The target is a nuclear transport factor 2 family protein from Bacteroidota.

Target sequence: MKYQDQKQQLRQAIDGFATTLNTANGTLIQAFFTDDGKFMPQGFETLSSQQLEASANSFLAANAFHIAFEIQDISIDDDFATVIAKATTSQRKPGSAAAIQKTSRDFFVYRKIDNAWKIHRYIFNNVILH

Starting nanobody sequence: DVQLVESGGGLVQAGGSLRLSCAASGFTYMNYDMYWGRQAPGKGREWVSGILGGGGSTAYASSVKGRFTISRDNAKNTLYLQMNNLKPEDTALYYCAREETVGFINLDEYWGQGTQVTVSS

Predicted structure:
């Protein structure tokens, strides 16, 4: 398989993940991760992929959550890939008109499992509040 | 158990200043982003200002930008709001809150009971 075809598959996987978050489909989030996937948000303990679904369901819609990824680097080695992206997020607290915007440096480790790219590790840091 | 206790409210004339404090306990304060909110009588809660735990980055609602300054002292587990050039429309119950949104997930919300600020004309 050509390297550019694999890059396109990874872009589609990240776009699918962002779309799932942006349409508040919290029940689908775990499927984007490997069974042993980990999420490591800045300043917080490491979460397993199984912990993500329940916490996300009520939040995403209630807070009008939105995320956009700007991919900065993709590196592929067989069934493993890394992605560096800049994330821009927005949300609103229930009952507030004020939007809260953040940017961060996001890093993904992907694994190809059953011909699909799944998030194996996801970490972000360098969070800036706007 | 998580506790947030606000103080420093009071009655002040328009154009005046107040400094609010929020004492935090029961959690590792420096790991959490914090914010101030307010609620005027008969109205919903309004987010006022936030500050990140890790980087000190701050943001403000447009209605208070340039007049209010949020800060924190991680060694004292204390959040502050310096309020200058106060207006009657700033009259509200002010509360501090631990930010419970971590990326795309939300944890249990913790709010203080609030401190009253009343600005007379």
């Amino acid at each position: 398989m050509k390297y550019q075809d694999q890059k396109q598959q990874l872009r589609q996987a990240i776009d699918g993940f962002a779309t799932t978050l942006n349409t508040a489909n919290g029940t689908l989030i775990q499927a984007f991760f490997t069974d042993d996937g980990k999420f490591m948000p800045q300043g917080f303990e490491t979460l397993s992929s199984q912990q993500l679904e329940a916490s996300a369901n009520s939040f995403l819609a209630a807070n009008a959550f939105h995320i956009a990824f700007e991919i900065q680097d993709i590196s592929i080695d067989d069934d493993f890939a890394t992605v560096i992206a800049k994330a821009t997020t927005s949300q609103r607290k229930p009952g507030s008109a004020a939007a809260i915007q953040k940017t961060s440096r996001d890093f993904f480790v992907y694994r190809k499992i059953d011909n699909a790219w799944k998030i194996h590790r996801y970490i972000f840091n360098n969070v800036i509040l706007h | 158990d998580v506790q947030l206790v606000e103080s420093g409210g009071g009655l002040v004339q328009a154009g005046g200043s107040l400094r609010l404090s929020c004492a935090a306990s029961g959690f590792t304060y420096m790991n959490y982003d914090m914010y101030w909110g307010r609620q005027a009588p008969g109205k919903g809660r309004e987010w006022v200002s936030g500050i990140l735990g890790g980087g000190g980055s701050t943001a403000y609602a447009s209605s208070v930008k340039g007049r209010f300054t949020i800060s924190r002292d991680n060694a004292k587990n204390t959040l502050y709001l310096q309020m200058n050039n106060l207006k009657p429309e700033d009259t509200a119950l002010y509360y501090c809150a631990r930010e419970e949104t971590v990326g795309f997930i939300n944890l249990d919300e913790y709010w203080g009971q609030g401190t009253q600020v009343t600005v007379s004309s």

All structures and outcomes here are computed predictions, and none has been confirmed by experiment.

## Candidate 1: positions 34 and 54

The binder receives aspartate in place of Met34 and alanine in place of Gly54. Neither original residue keeps steady contact with the target. The pair boosts predicted affinity, and both replacements are carried forward. Ala54, in CDR2, rests against target Gln42 and forms a backbone hydrogen bond with it, while binder Asn31 gains contact with target Gly43. Asp34 makes no lasting contact, so alanine looks the likelier contributor, but the two are not tested separately.

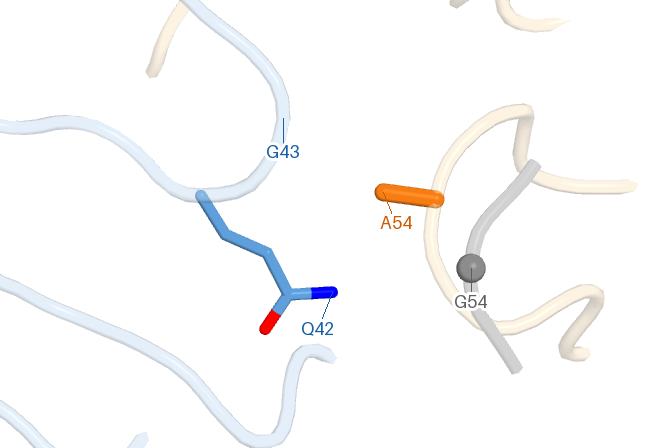
Alanine (orange) in place of binder Gly54 (gray), with target Gln42 and Gly43 in blue. In every panel, a dashed line is a polar contact in that particular model; the text goes by what most predictions agree on, which may be fewer bonds.

## Candidate 2: position 104

Isoleucine goes in place of Phe104, a CDR3 residue nestled among target Phe17, Leu21, Ile29, Phe39 and Phe65. Predicted affinity worsens, so phenylalanine stays. The binder shifts, and Ile104 lies against target Thr89, Lys102, Phe124 and Val127 instead. Being hydrophobic is apparently not enough: a shorter, branched side chain probably cannot fill the pocket as the flat ring does.

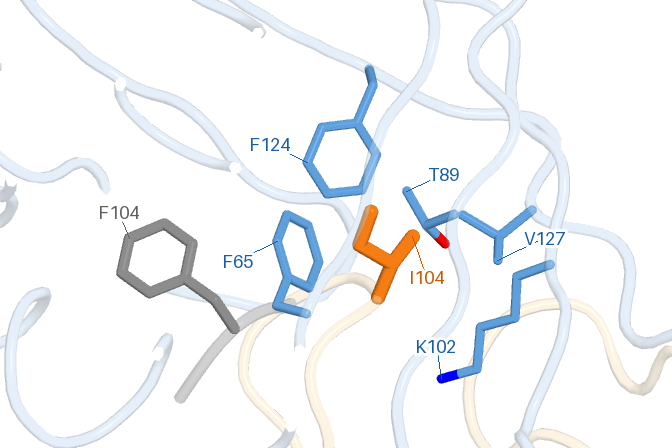
Isoleucine in place of Phe104, with the old binder laid onto the new pose, near target Phe65, Thr89, Lys102, Phe124 and Val127.

## Candidate 3: positions 52 and 106

This candidate has threonine in place of binder Leu52, which touches target Lys102, Val127, Ile128 and Leu129, and arginine in place of Asn106, which touches target Phe59. After these replacements, modelled affinity is lower, and neither is kept. Thr52 reaches only Leu129, Arg106 merely grazes target Ser55 and Phe59, and binder Ser57 loses its hydrogen bond to Leu129. Reduced hydrophobic packing at position 52 is a plausible cost, though either change could be responsible.

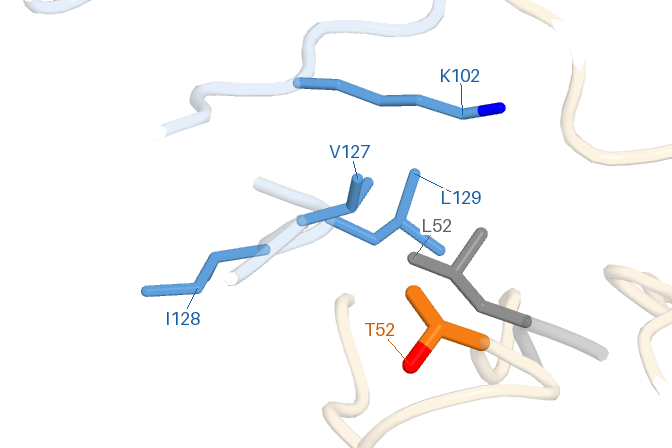
Threonine in place of binder Leu52, beside target Lys102, Val127, Ile128 and Leu129.

## Candidate 4: position 106

Leucine is tried in place of Asn106, the neighbor of target Phe59. Relative to the best design so far, the predicted association is essentially unaltered, and asparagine remains. Leu106 also leans on Phe59, while binder Glu99 and Glu109 lose contacts with target Gln91 and Lys93, respectively. The site seems to accept a side chain of this size whether it is polar or not.

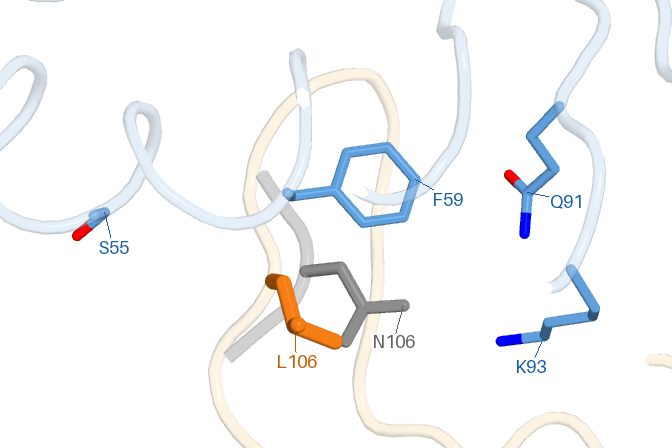
Leucine in place of Asn106, with target Ser55, Phe59, Gln91 and Lys93.

## Candidate 5: position 29

Aspartate goes in place of Tyr29, a CDR1 residue that lies against target Phe44 and hydrogen-bonds to the backbone of target Gly43. In the prediction this looks like a wash, and tyrosine stays. Asp29 has no stable contact with the target, which suggests that the tyrosine's interactions add little overall. A visible contact need not be an important one.

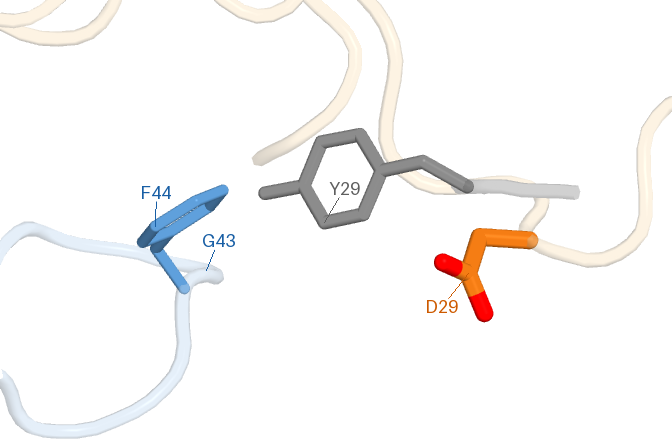
Aspartate in place of Tyr29, with target Gly43 and Phe44.

## Candidate 6: position 57

The binder takes tryptophan in place of Ser57, which touches target Ile128 and hydrogen-bonds to the backbone of target Leu129. The computed effect on binding is strongly unfavorable, and the replacement is dropped. The binder can no longer be placed reliably, so its new contacts are unknown. A bulky indole probably cannot fit where serine approaches the target backbone so closely.

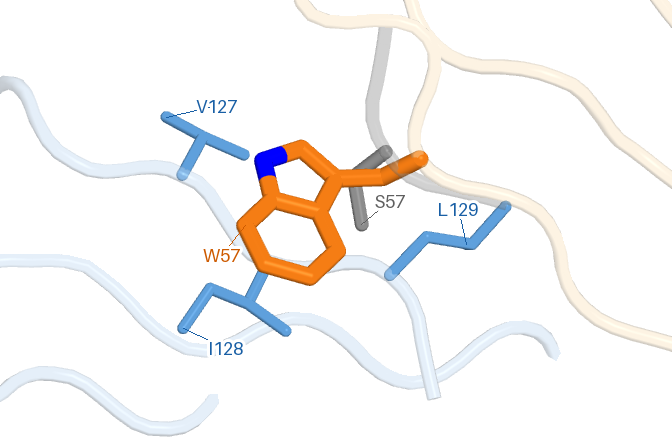
Tryptophan in place of Ser57, with target Val127, Ile128 and Leu129.

## Candidate 7: position 33

Lysine goes in place of Asp33, the CDR1 partner in a salt bridge with target Lys102. This severely compromises predicted affinity, so aspartate stays. No dependable bound arrangement emerges. The likely cause is charge reversal, which would turn an attractive pair into two neighboring positive charges.

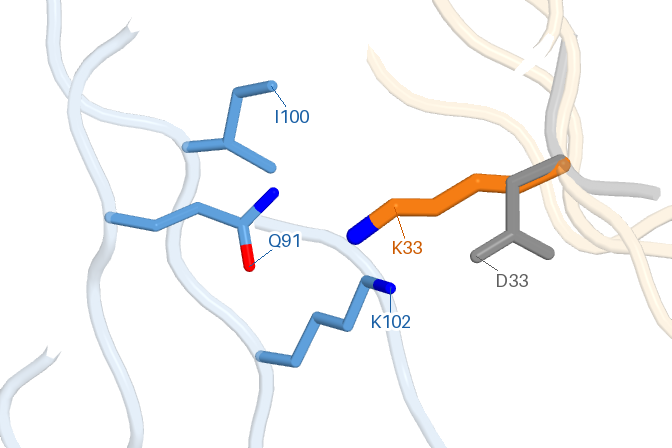
Lysine in place of Asp33, laid onto the earlier design's pose, with target Gln91, Ile100 and Lys102.

## Candidate 8: position 57

Here aspartate stands in place of Ser57, which sits against target Ile128 and bonds to the Leu129 backbone. Expected affinity worsens sharply, and serine is retained. The binder's position is too uncertain to read contacts from. Aspartate is far smaller than tryptophan, so bulk alone is an unlikely explanation for both results. Each removes serine's compact, neutral hydroxyl, and aspartate adds a charge that would be costly to bury.

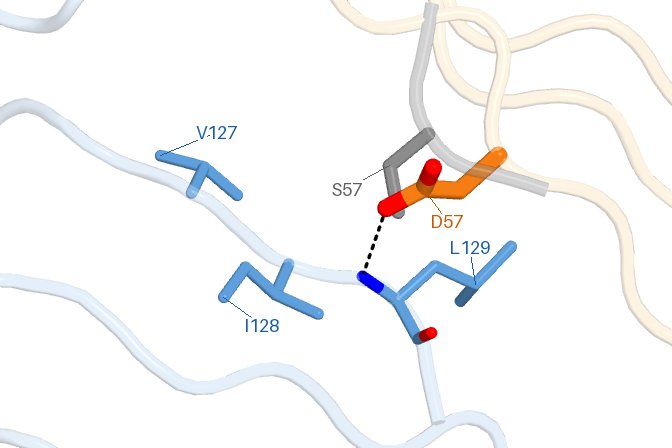
Aspartate in place of Ser57, with target Val127, Ile128 and Leu129.

## Candidate 9: positions 55 and 104

Glutamine goes in place of Gly55, which just brushes target Gln42, and tryptophan in place of Phe104, which occupies the target's hydrophobic pocket. With both changes, predicted affinity is far lower, and neither is kept. There is no trustworthy model of the complex. Tryptophan may overfill the pocket, or CDR2 may need glycine's flexibility, and this pair cannot distinguish the two.

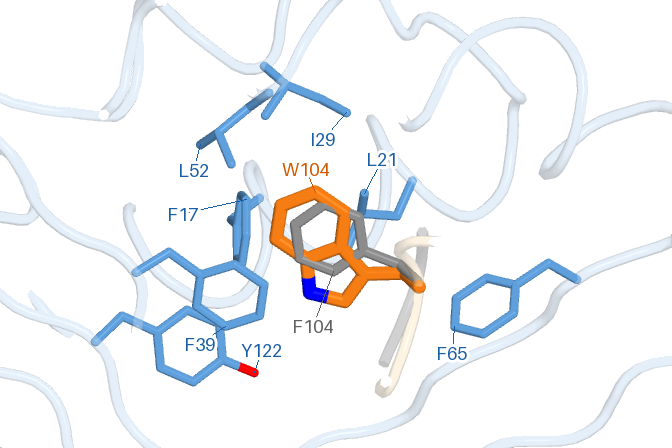
Tryptophan in place of Phe104, with target Phe17, Leu21, Ile29, Phe39, Leu52, Phe65 and Tyr122.

## Candidate 10: position 100

Arginine is put in place of binder Glu100, a CDR3 residue in only glancing contact with target Phe44. Relative to the best design so far, it strengthens the modelled association and is carried forward. Arg100 still only skims Phe44. Elsewhere, binder Phe104 gains contact with target Ala56 and binder Trp111 with target Lys93, while Asn31 and Ala54 lose their hydrogen bonds to the target. The residue's own contacts do not explain the gain, which may reflect altered charge or loop shape.

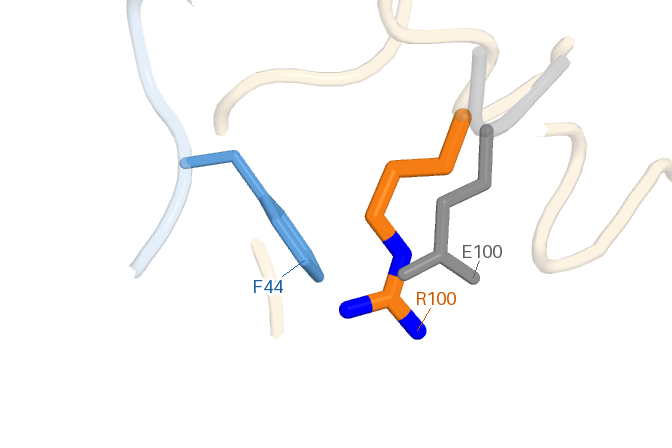
Arginine in place of binder Glu100, near target Phe44.

## Candidate 11: position 59

Tyrosine goes in place of binder Ala59, whose methyl group meets target Leu129 and His130. The prediction looks like a large step backward, so alanine stays. The binder moves and Tyr59 meets target Ile100. The Asp33 salt bridge disappears, as do backbone hydrogen bonds from the binder's framework Arg45 to target Gly95 and Ala97. The large ring probably levers the surfaces out of register.

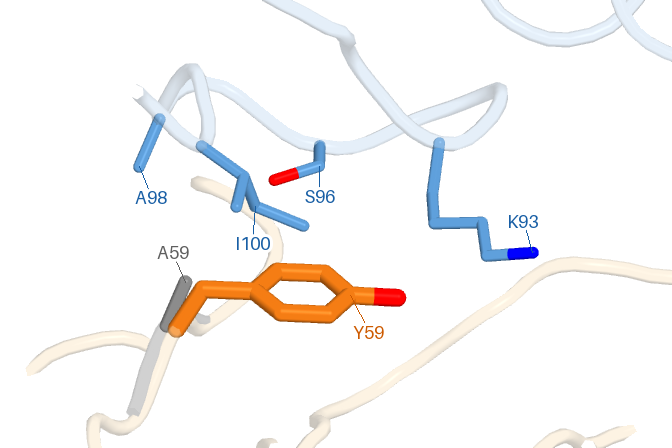
Tyrosine in place of Ala59, with the old binder laid onto the new pose, near target Lys93, Ser96, Ala98 and Ile100.

## Candidate 12: positions 59 and 105

Tyrosine in place of Ala59 is now paired with serine in place of Ile105. The alanine touches target Leu129 and His130, and the isoleucine touches target Phe39 and Ser55. The predicted effect on binding is very unfavorable, and both are discarded. No reliable placement is found. Serine would remove hydrophobic packing, but tyrosine is already damaging alone, so the cost at position 105 is unknown.

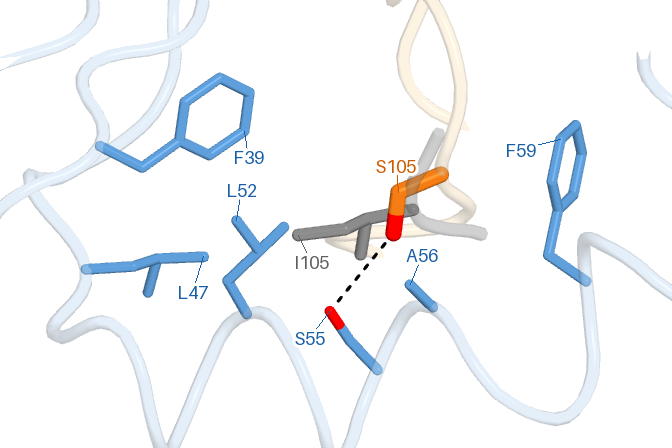
Serine in place of Ile105, with target Phe39, Leu47, Leu52, Ser55, Ala56 and Phe59.

## Candidate 13: position 35

Isoleucine goes in place of Tyr35, which lies against target Ile100 and Leu129. The replacement compromises computed affinity and is not kept. Ile35 makes no consistent contact, and binder Glu99 and Trp111 lose their links to target Gln91 and Lys93, respectively. Isoleucine presumably lacks the reach to cover this nonpolar patch.

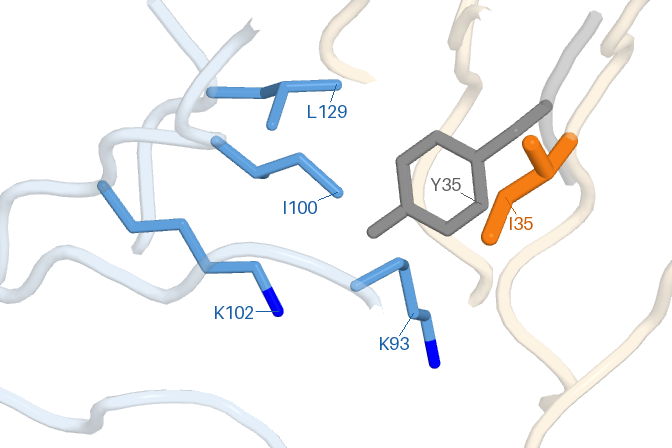
Isoleucine in place of Tyr35, with target Lys93, Ile100, Lys102 and Leu129.

## Candidate 14: position 99

Aspartate is tried in place of Glu99, which forms a salt bridge with target Lys93 and a hydrogen bond with target Gln91. Predicted affinity improves, making this the best design so far. Asp99 keeps the salt bridge without the hydrogen bond, and binder Phe104 and Ile105 both gain contact with target Leu52. One methylene shorter, the acid may let CDR3 settle more snugly into the pocket.

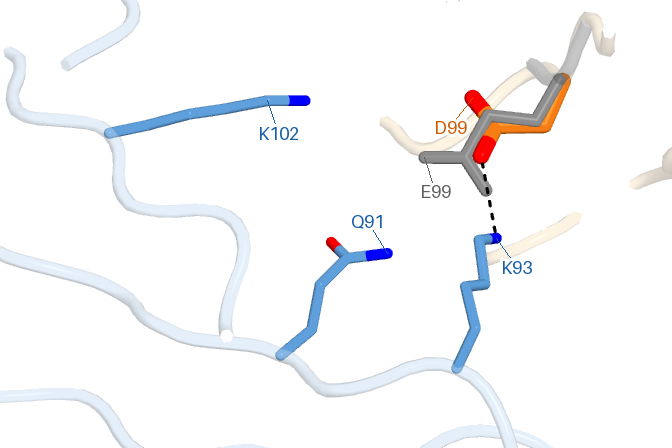
Aspartate in place of Glu99, with target Gln91, Lys93 and Lys102.

## Candidate 15: position 106

Arginine goes in place of Asn106, beside target Phe59, this time as the only change. After the replacement, expected affinity is lower, and asparagine stays. Arg106 keeps the Phe59 contact and adds a hydrogen bond to target Asn63, but sits near the positive charge of target Lys93. Binder Phe104 and Ile105 lose touch with target Leu52. Repulsion and looser packing probably outweigh the added bond.

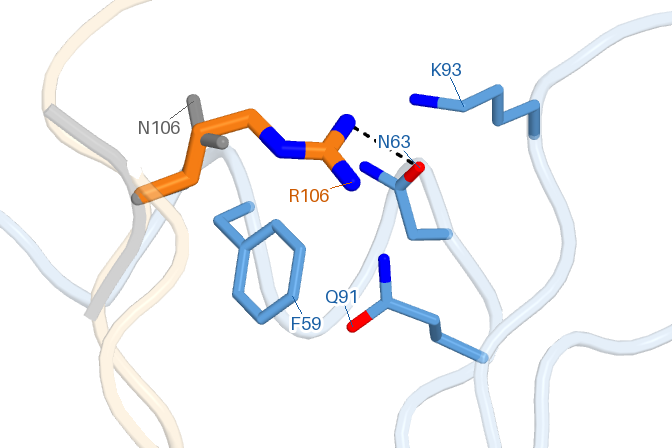
Arginine in place of Asn106, with target Phe59, Asn63, Gln91 and Lys93.

## Candidate 16: position 50

The binder receives isoleucine in place of Gly50, which scarcely reaches target Leu129. Compared with the best design so far, this weakens the predicted association, so glycine remains. Ile50 presses against target Ile100 and Leu129, but binder Tyr35 loses Ile100, Asp33 loses its salt bridge, and Arg45 loses its bond to target Gly95. The added bulk appears to displace more useful interactions.

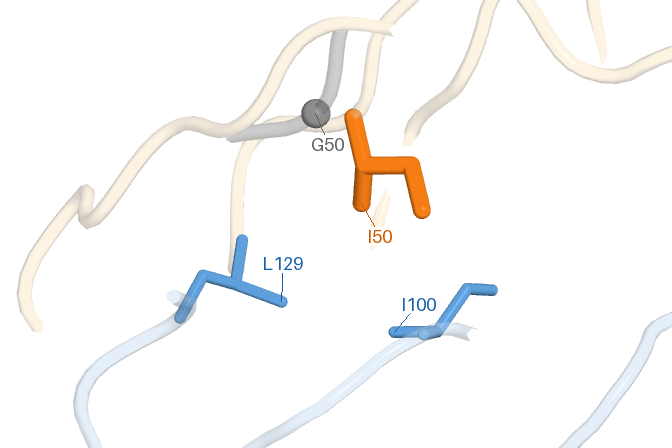
Isoleucine in place of Gly50, with target Ile100 and Leu129.

## Candidate 17: positions 104 and 107

Leucine goes in place of the pocket-filling Phe104, and threonine in place of Leu107, which touches target Phe44. As modelled, the pair looks like a major step backward and is not kept. Leu104 retains target Leu21, Leu52 and Phe65 and gains Phe59 and a backbone hydrogen bond to Ser55, but loses Phe17, Ile29 and Phe39. Thr107 still meets Phe44, while binder Ile105 moves toward target Pro41, Phe44 and Leu47. An underfilled pocket would agree with candidate 2, although threonine may share the blame.

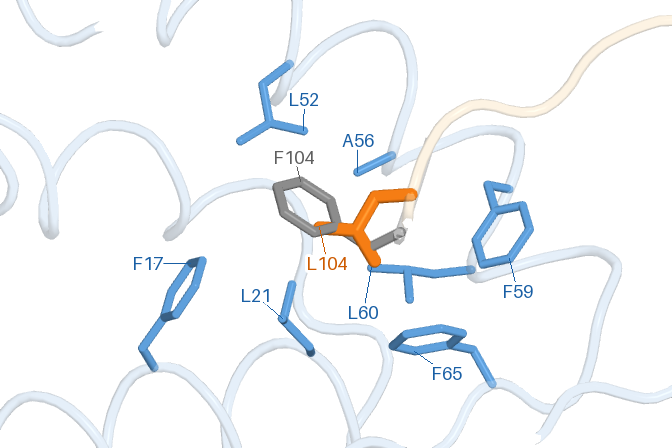
Leucine in place of Phe104, with target Phe17, Leu21, Leu52, Ala56, Phe59, Leu60 and Phe65.

## The resulting design

The best design overall is candidate 14, which is predicted to bind far better than the start and has a confidently modelled interface. It carries the replacements Asp34, Ala54, Asp99 and Arg100.

Final sequence: DVQLVESGGGLVQAGGSLRLSCAASGFTYMNYDDYWGRQAPGKGREWVSGILGAGGSTAYASSVKGRFTISRDNAKNTLYLQMNNLKPEDTALYYCARDRTVGFINLDEYWGQGTQVTVSS

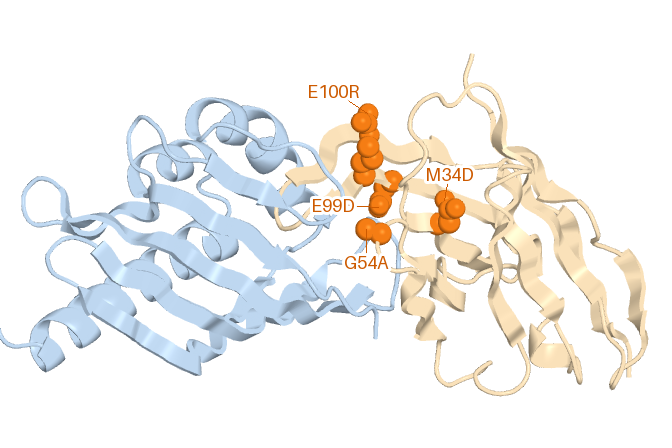
The whole final complex, with the target pale blue, the binder pale orange and the side chains that differ from the start as orange spheres.

The predictions favor phenylalanine at binder position 104, filling the pocket of target Phe17, Leu21, Ile29, Phe39, Leu52 and Phe65, with nonpolar binder Val102, Ile105 and Leu107 packing nearby. They also favor acids facing the target's lysines: Asp33 opposite Lys102, and aspartate over glutamate at position 99 opposite Lys93. Arginine is preferred to glutamate at binder position 100, for reasons the contacts leave open.

Along the target's Val127 to His130 stretch, the predictions favor small binder residues, namely Gly50, Ala59 and Ser57 with its hydrogen bond to the backbone. Binder Leu52 adds hydrophobic packing there, and Tyr35 supplies the reach to target Ile100. Binder position 29 tolerates aspartate, and position 106 tolerates leucine.

The changes to avoid in the binder, on these predictions, are bulk at positions 50, 57 and 59, an acid at 57, positive charge at 33 or 106, and loss of the aromatic ring at 35 or 104.